The target is a Toprim domain-containing protein from a Candidatus Woesearchaeota archaeon, possibly just one domain of it: MHHQDYELLLSFLEKIKEEKTLIIVEGKKDKRALELRGIDINQIVLLGKPLFLVVEEIVQKIDEEHLPKRVVLLTDLDVEGRKLYSTLCQDLNTHGIQINNELRNFLSKNTKLKQIEGLTSYLSTLQH

The starting binder is a nanobody (VHH): EVQLVESGGGLVQAGGSLRLSCVASGINLEDSEIAWYRQPPGNERDWVATIFVERKYYADSVKGRFTVSRDNAKNTLYLQMNSLEPEDTATYYCWDYSRRIWGQGTLVTVSS

Predicted complex (target, then binder):
């Protein structure tokens, strides 16, 4: 049991919630897991559509809701997820939107879930 | 230099089928978000379908009739169009999202 890792993960999520940072996830299960942890549904963007539409949604939300020009991007850590990450990062940077990598890096270093899909599975294991 | 070249357009009767090709050079389609768009005569370009890695997305007007696919060895994107309707008449373009690059287009005419 890694109490420090659990507390650090919760601190990342609390910071996201308090700062109203947009968080981009791949699937509905990941969105559900974040909602259950208190993240506002308006802060969560799904990758279940063409990336140009994902970027349009992010830009529009930041502008309309006066959110920070900073997002957290949680793609899967496999080869496809890295391609999604790289493509989104390039386009978001052209709009002056920065990627906060702290949570993504934490997950990559502190879990054996790099090859297992989804934030949902990881978050479920931490409830214990 | 990046180029996208469409081909396979032509005249087809309603209910018919066509397969369009988009051959890319200067980019690797396997790593790209590539889309098909179409421009009906006198109208704006409309999104048709997108492929990125193994993910495929379709506009509602073409779901169930059109299929996008990619041959990585040939660096070629395909659009299989079945059950064509006169409203599908348009110039069809492929589009590279990251570089904002269009092909030259290929004309599809669907006669009643």
């Amino acid at each position: 049991m890694h109490h420090q890792d659990y507390e650090l993960l919760l601190s990342f999520l609390e910071k996201i919630k308090e700062e109203k940072t947009l968080i981009i996830v791949e699937g509905k299960k990941d969105k559900r897991a974040l909602e259950l942890r208190g993240i506002d549904i308006n802060q969560i963007v799904l990758l279940g559509k063409p990336l140009f539409l994902v970027v349009e949604e992010i830009v529009q939300k930041i502008d309309e809701e006066h959110l920070p020009k900073r997002v957290v991007l949680l793609t899967d850590l496999d080869v496809e997820g890295r391609k999604l990450y790289s493509t989104l990062c390039q386009d978001l940077n052209t709009h002056g939107i920065q990627i906060n990598n702290e949570l993504r890096n934490f997950l990559s270093k502190n879990t054996k879930l790099k090859q297992i899909e989804g934030l949902t599975s990881y978050l479920s294991t931490l409830q214990h | 230099e990046v180029q996208l070249v469409e081909s396979g357009g032509g005249l087809v009767q309603a209910g018919g089928s066509l397969r369009l090709s988009c051959v890319a050079s200067g980019i690797n389609l396997e790593d790209s978000e590539i889309a098909w768009y179409r421009q009906p005569p006198g109208n704006e370009r409309d999104w048709v379908a997108t492929i990125f890695v193994e993910r495929k997305y379709y506009a509602d007007s073409v779901k169930g009739r059109f299929t996008v696919s990619r041959d990585n060895a040939k660096n070629t994107l395909y659009l299989q169009m079945n059950s064509l309707e006169p409203e599908d008449t348009a110039t069809y373009y492929c589009w590279d999202y990251s570089r904002r690059i269009w092909g030259q287009g290929t004309l599809v005419t669907v006669s009643s």

The site combines a target loop around Pro50 with helical residues, including the hydrophobic Leu51, Phe52 and Leu84 and the charged Glu80, Lys83 and Asp91. All three of the binder's complementarity-determining regions (CDRs) approach it, along with framework Trp47. Numbering runs sequentially along each chain, without an antibody numbering scheme.

Every structure here, and every gain, loss or tie, is computed rather than measured. Each mutant carries one replacement made in the running best, which is initially the starting binder.

## Mutant 1

What does p.Phe52Tyr do in the binder's CDR2?

It is predicted to destabilize the complex and is discarded. The binder's Phe52 lies against the target's Leu51, Lys83, Leu84 and Thr87. Tyrosine keeps the ring but adds a hydroxyl, which may be hard to accommodate in this largely nonpolar setting. The mutant cannot be placed confidently on the target, so its contacts are unknown.

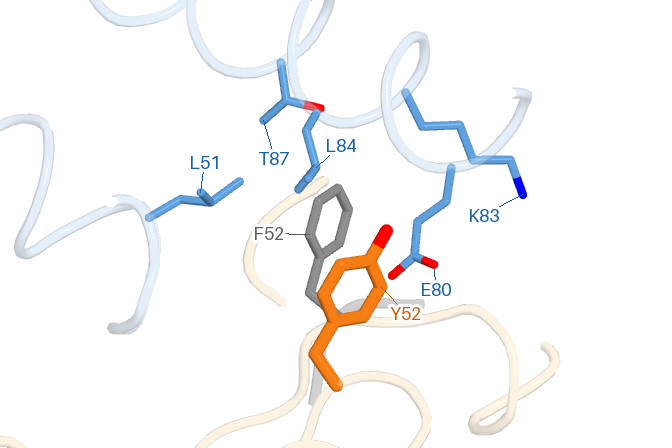
Close-up of p.Phe52Tyr, with the old side chain in gray, the new one in orange, and target Leu51, Glu80, Lys83, Leu84 and Thr87 in blue. Dashes in these pictures mark polar contacts in a single prediction; the discussion ignores those that don't recur across predictions.

## Mutant 2

How does the complex respond to p.Tyr57Asp, also in CDR2?

The predicted effect is negative, so Tyr57 stays. Its ring covers the target's Gly48, Lys49 and Pro50. Aspartate might seem a good partner for the lysine, but no reliable pose emerges. A short, charged side chain probably cannot replace a broad surface resting on this loop.

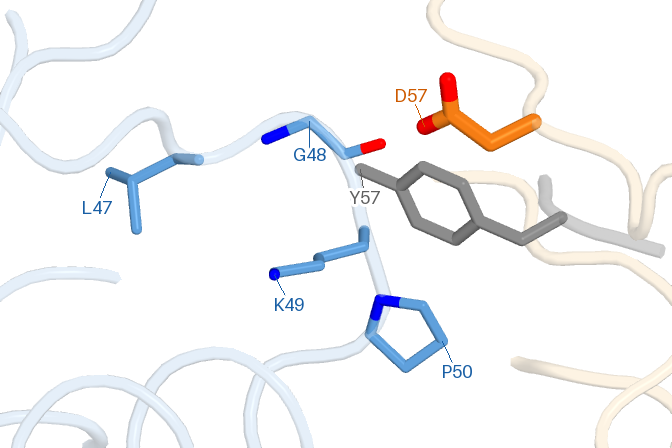
The p.Tyr57Asp replacement beside target Leu47, Gly48, Lys49 and Pro50.

## Mutant 3

In CDR3, what follows from p.Tyr97Ser?

This mutant is predicted to destabilize the complex and is set aside. The binder's Tyr97 touches the target's Leu51 and Phe52 and hydrogen-bonds to its Asp91. Serine also has a hydroxyl, but is presumably too short to do either job. Its placement remains uncertain.

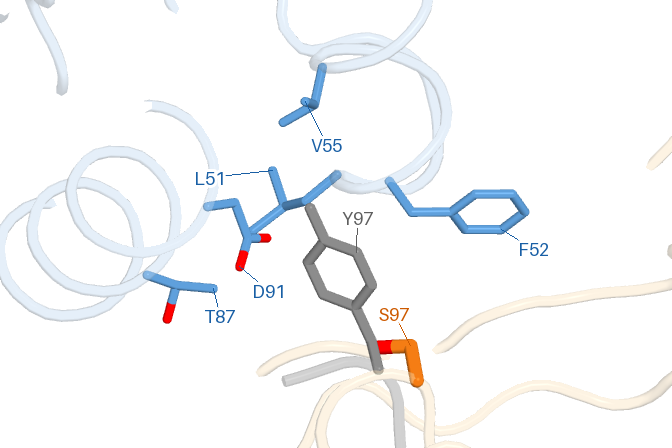
Position 97 with p.Tyr97Ser, shown with target Leu51, Phe52, Val55, Thr87 and Asp91.

## Mutant 4

What is the effect of p.Tyr57Phe in CDR2?

The predicted effect is positive, and this mutant becomes the running best. Phenylalanine covers the same target residues as tyrosine: Gly48, Lys49 and Pro50. The unchanged contacts do not explain the gain. One possibility is that the ring does the useful work, while the hydroxyl costs some hydration without finding a partner.

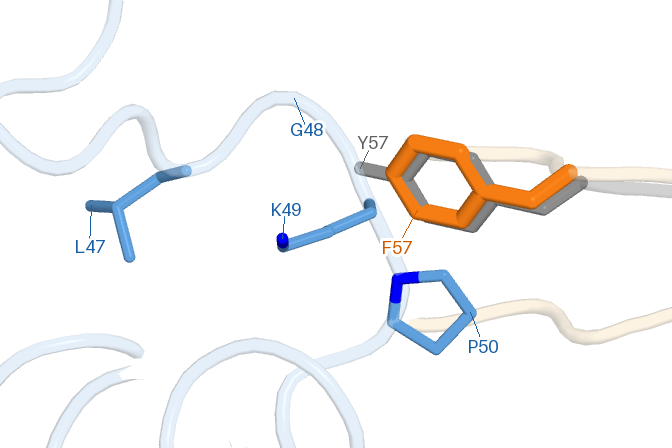
Target Leu47, Gly48, Lys49 and Pro50 around p.Tyr57Phe.

## Mutant 5

How does p.Arg55Gln, in CDR2, compare with the running best?

It is predicted to destabilize the complex greatly and is dropped. In the running best, Arg55 forms salt bridges with the target's Glu26 and Glu80, hydrogen-bonds to the backbone of Leu47 and leans on Leu84. Glutamine can donate hydrogen bonds, but is shorter and uncharged, which may be why no dependable arrangement is found.

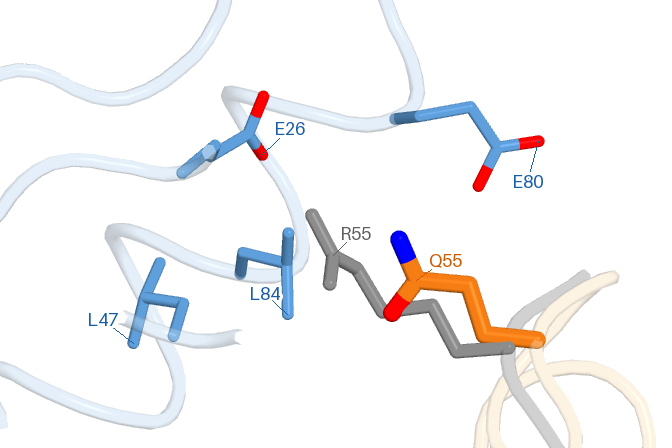
A view of p.Arg55Gln with target Glu26, Leu47, Glu80 and Leu84.

## Mutant 6

What happens with p.Phe52Leu in the binder's CDR2?

The predicted effect is strongly negative, and the binder keeps Phe52. Its ring currently meets the target's Leu51, Lys83 and Leu84, whereas the leucine mutant has no trustworthy pose. Since tyrosine also loses here, the spot seems to need both the shape of a flat ring and a nonpolar tip.

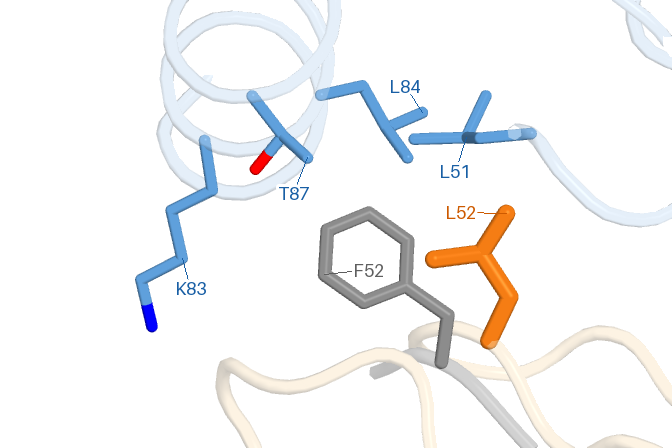
The p.Phe52Leu replacement among target Leu51, Lys83, Leu84 and Thr87.

## Mutant 7

Where does p.Phe57Val, in CDR2, leave the complex?

A large destabilization is predicted, so Phe57 remains. Valine is hydrophobic, but probably too small to span the target's Gly48, Lys49 and Pro50, and the mutant's position on the target is unresolved. Together with the aspartate result, this suggests that the loop favors an aromatic face, a common partner for proline and glycine.

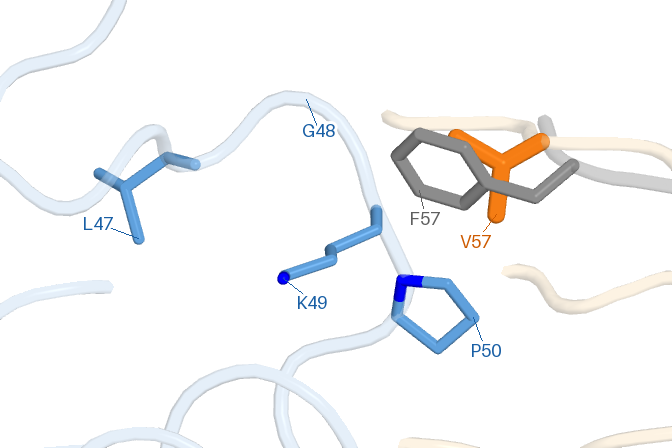
Close-up of p.Phe57Val and target Leu47, Gly48, Lys49 and Pro50.

## Mutant 8

Turning to CDR1, what does p.Glu33Asp do?

It is predicted to destabilize the complex severely and is not kept. The binder's Glu33 rests against the target's Pro50 and Leu51 and hydrogen-bonds to the backbone of target Leu51 and Phe52. Aspartate has the same charge but is one methylene shorter, so its carboxylate may fall short of those backbone amides. No convincing pose is available to check this.

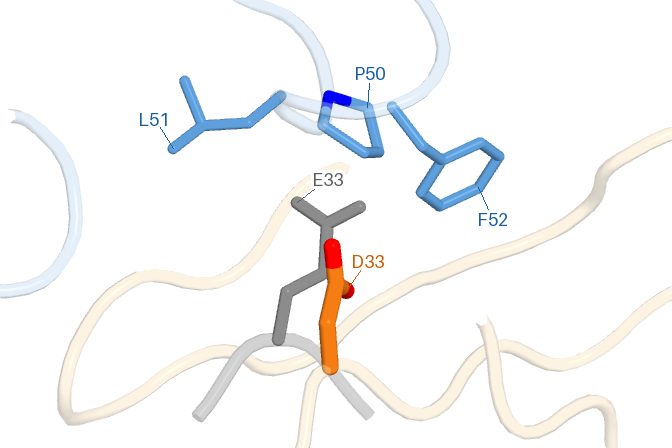
Target Pro50, Leu51 and Phe52 next to p.Glu33Asp.

## Mutant 9

How does p.Tyr97Leu fare in CDR3?

Its predicted effect is strongly negative, and Tyr97 is retained. The tyrosine now contacts the target's Leu51, Phe52 and Thr87 and still hydrogen-bonds to Asp91. The leucine mutant cannot be positioned reliably. Serine offers only a hydroxyl and leucine only nonpolar bulk, so the position plausibly needs tyrosine's combination of ring, reach and polar tip.

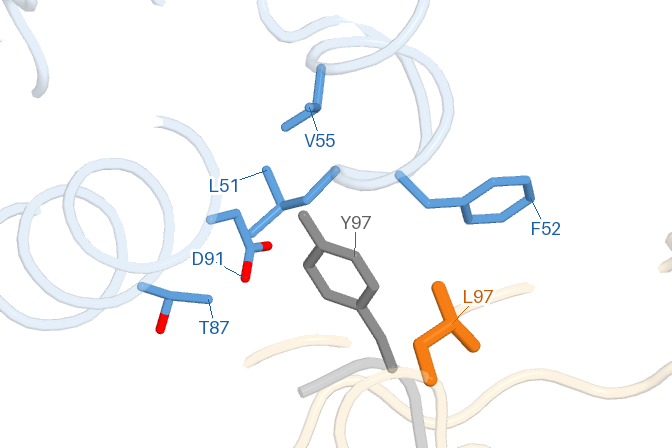
The p.Tyr97Leu replacement with target Leu51, Phe52, Val55, Thr87 and Asp91.

## Mutant 10

What is the outcome of p.Arg100Lys in CDR3?

The predicted effect is about neutral, and the running best keeps arginine. Arg100 forms a salt bridge with the target's Asp91, which lysine only grazes. That this costs so little suggests that the close pairing is not essential, although the retained positive charge may still help.

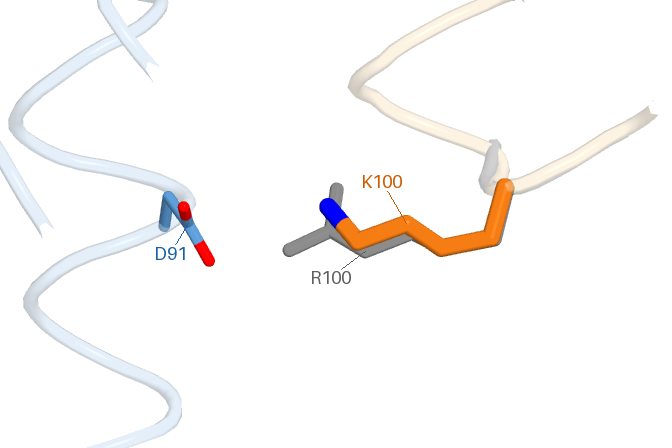
Position 100 with p.Arg100Lys, beside target Asp91.

## Mutant 11

What comes of p.Glu33Leu in CDR1?

This replacement is predicted to destabilize the complex sharply and is rejected, with no confident placement of the mutant. Leucine could in principle suit the target's Pro50 and Leu51, but it cannot accept Glu33's hydrogen bonds from the backbone of target Leu51 and Phe52. Read alongside aspartate, this points to a need for an acceptor at just the right distance.

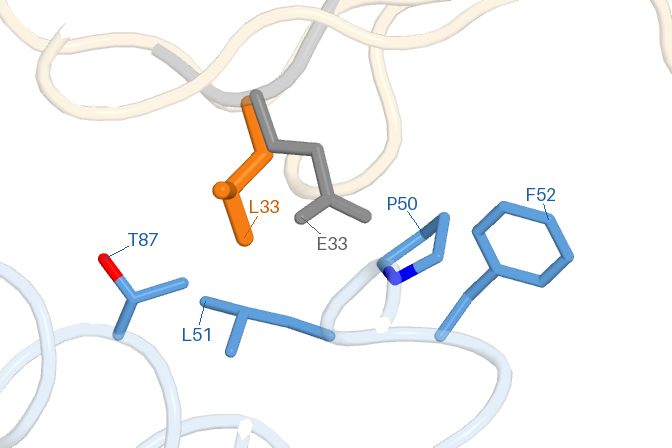
The p.Glu33Leu mutant laid onto the earlier design's pose, with target Pro50, Leu51, Phe52 and Thr87.

## Mutant 12

Back in CDR2, what does p.Arg55Asn do?

A strongly negative effect is predicted, and Arg55 stays. Asparagine is neutral and even shorter than glutamine, so it is unlikely to link the target's Glu26, Glu80, Leu47 backbone and Leu84 as arginine does. How this mutant would sit is unclear.

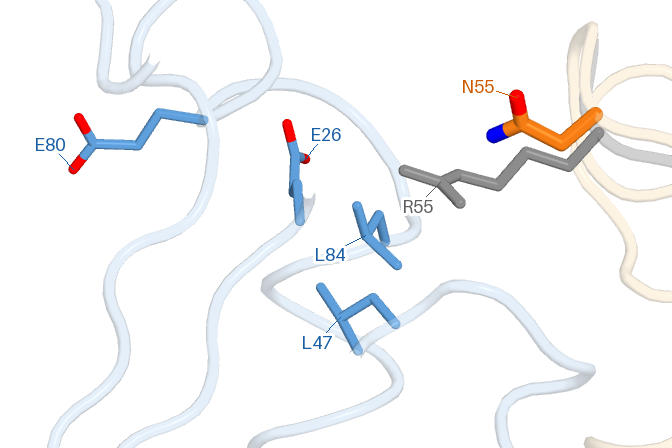
A view of p.Arg55Asn with target Glu26, Leu47, Glu80 and Leu84.

## Mutant 13

How does p.Glu54Ser in CDR2 affect the complex?

It is predicted to stabilize the complex and is carried forward as the running best. The binder's Glu54 sits close to the target's Glu80, putting two negative charges together. Serine removes that pairing and hydrogen-bonds to Glu80 instead. Both the relieved repulsion and the new bond probably contribute, though this mutant cannot separate them.

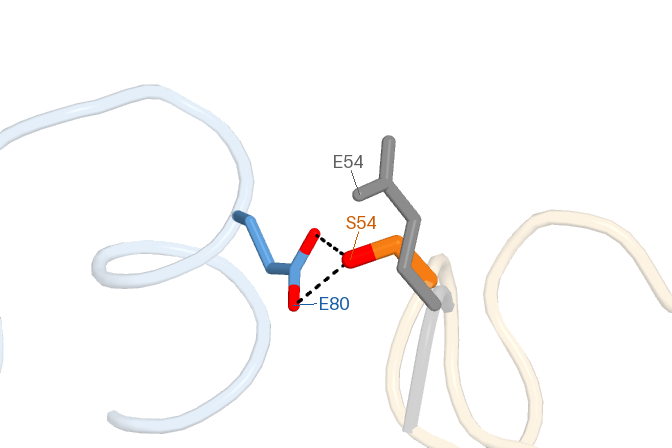
Close-up of p.Glu54Ser and target Glu80.

## Mutant 14

What follows from p.Leu29Val in CDR1?

The predicted effect is positive, and Val29 joins the running best. Neither leucine nor valine makes steady contact with the target. Elsewhere, the binder's Arg55 gains a hydrogen bond to the backbone of target Lys49 and loses contact with Glu80, while its Arg100 comes to touch target Phe52. The smaller side chain may let the binder's loops settle differently, but the contacts leave the cause open.

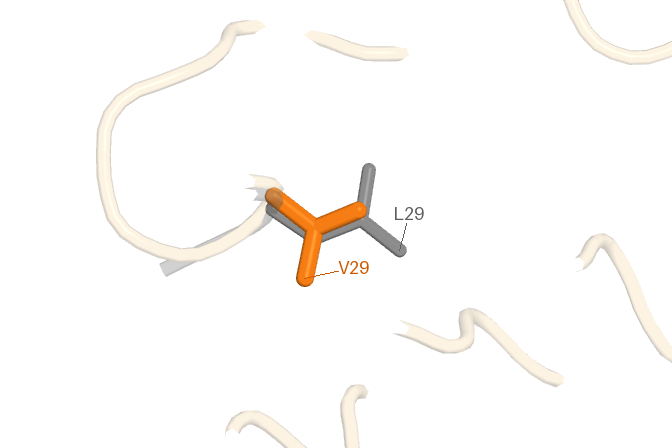
The p.Leu29Val replacement, with no target residue close enough to be drawn.

## Mutant 15

What is the effect of p.Arg55Gly in CDR2?

It is predicted to destabilize the complex greatly, so the running best is unchanged. By now Arg55 no longer shows its salt bridges, but it hydrogen-bonds to the backbone of the target's Leu47 and Lys49 and lies along Leu84. Glycine has no side chain to supply these contacts and may also loosen the loop. The mutant's own pose is uncertain.

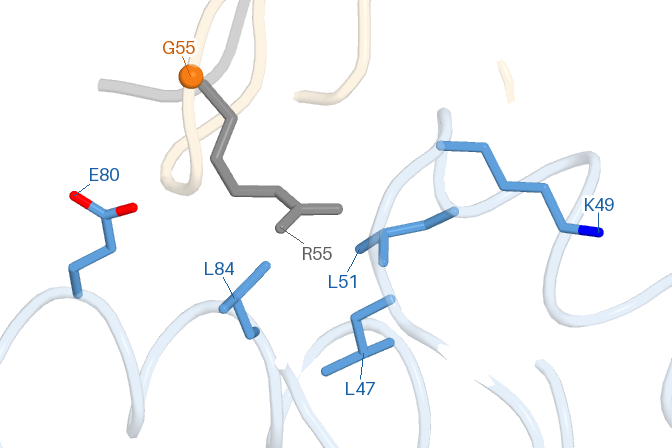
The p.Arg55Gly mutant laid onto the earlier design's pose, with target Leu47, Lys49, Leu51, Glu80 and Leu84.

## Mutant 16

How does the complex respond to p.Val53Ile in CDR2?

Its predicted stability is essentially unchanged, and Val53 is kept. Valine touches the target's Glu80 and Lys83, and isoleucine extends to Leu84 as well. There appears to be room for another carbon, but an added contact does not necessarily bring a gain.

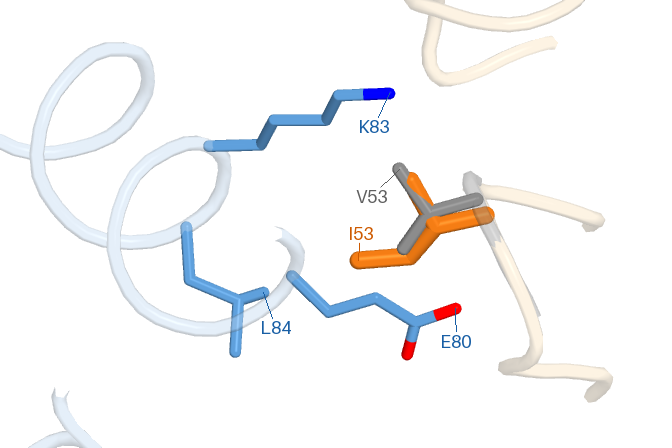
Target Glu80, Lys83 and Leu84 around p.Val53Ile.

## Mutant 17

What happens with p.Arg55Ile in CDR2?

The predicted effect is strongly negative, and the mutant, which has no dependable pose, is dropped. Isoleucine might suit the target's Leu84, but its side chain cannot hydrogen-bond to the backbone of Leu47 or Lys49. Glutamine, asparagine, glycine and isoleucine all lose heavily here, suggesting that arginine's length and charged, hydrogen-donating tip matter together.

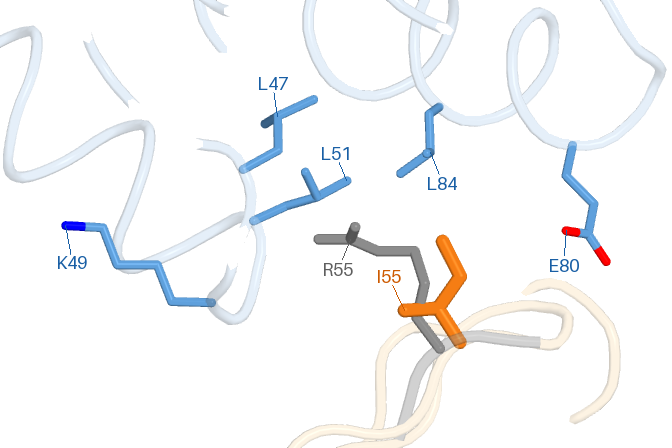
The p.Arg55Ile replacement with target Leu47, Lys49, Leu51, Glu80 and Leu84.

## Mutant 18

In CDR3, what does p.Ser98Leu do?

It is predicted to stabilize the complex and becomes the running best. Serine only brushes the target's Thr87, while leucine settles against both Thr87 and Gln90. These polar residues also have carbon surfaces, and covering them probably accounts for the gain. Meanwhile, target Phe52 gains contact with the binder's Trp47 and loses it with Arg100.

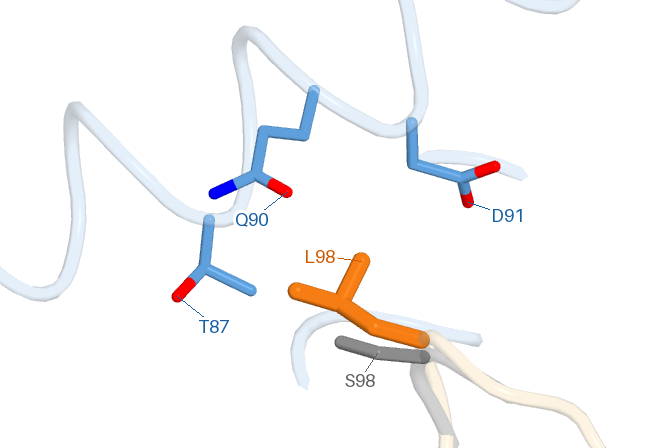
Close-up of p.Ser98Leu with target Thr87, Gln90 and Asp91.

## The best design

The overall best combines p.Leu29Val, p.Glu54Ser, p.Tyr57Phe and p.Ser98Leu. It is predicted to form a far more stable complex than the starting binder, and its interface is modelled with confidence.

Its sequence is: EVQLVESGGGLVQAGGSLRLSCVASGINVEDSEIAWYRQPPGNERDWVATIFVSRKFYADSVKGRFTVSRDNAKNTLYLQMNSLEPEDTATYYCWDYLRRIWGQGTLVTVSS

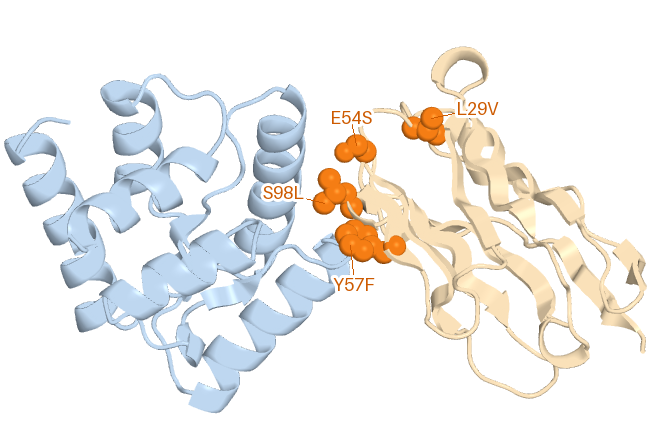
The whole final complex, with the target in pale blue, the binder in pale orange, and side chains that differ from the start as orange spheres.

## What this target wants

The predictions favor keeping four of the binder's original residues. Glu33 supplies an acceptor long enough to reach the backbone of target Leu51 and Phe52. The binder's Phe52 sets a nonpolar ring among target Leu51, Lys83, Leu84 and Thr87. Arg55 reaches past target Leu84 to donate hydrogen bonds to the loop backbone. Tyr97 covers target Leu51 and Phe52 while bonding to Asp91.

Around these, the predictions favor phenylalanine at binder position 57 over the target's Gly48 to Pro50, a small neutral donor at 54 facing Glu80, and leucine at 98 against Thr87 and Gln90. Valine at 29 seems to help indirectly. Position 53 tolerates valine or isoleucine, and position 100 arginine or lysine. The binder's Asp31 pairs with target Lys83, and its Trp47, Thr50 and Trp95 line the patch formed by target Pro50 and Phe52, but these four are untested.

The predictions argue against a negative charge at binder position 54, losing the rings at 52, 57 or 97, adding a hydroxyl at 52, and shortening or neutralizing the side chains at 33 and 55. At these positions, even a chemically similar replacement can be predicted to weaken the complex.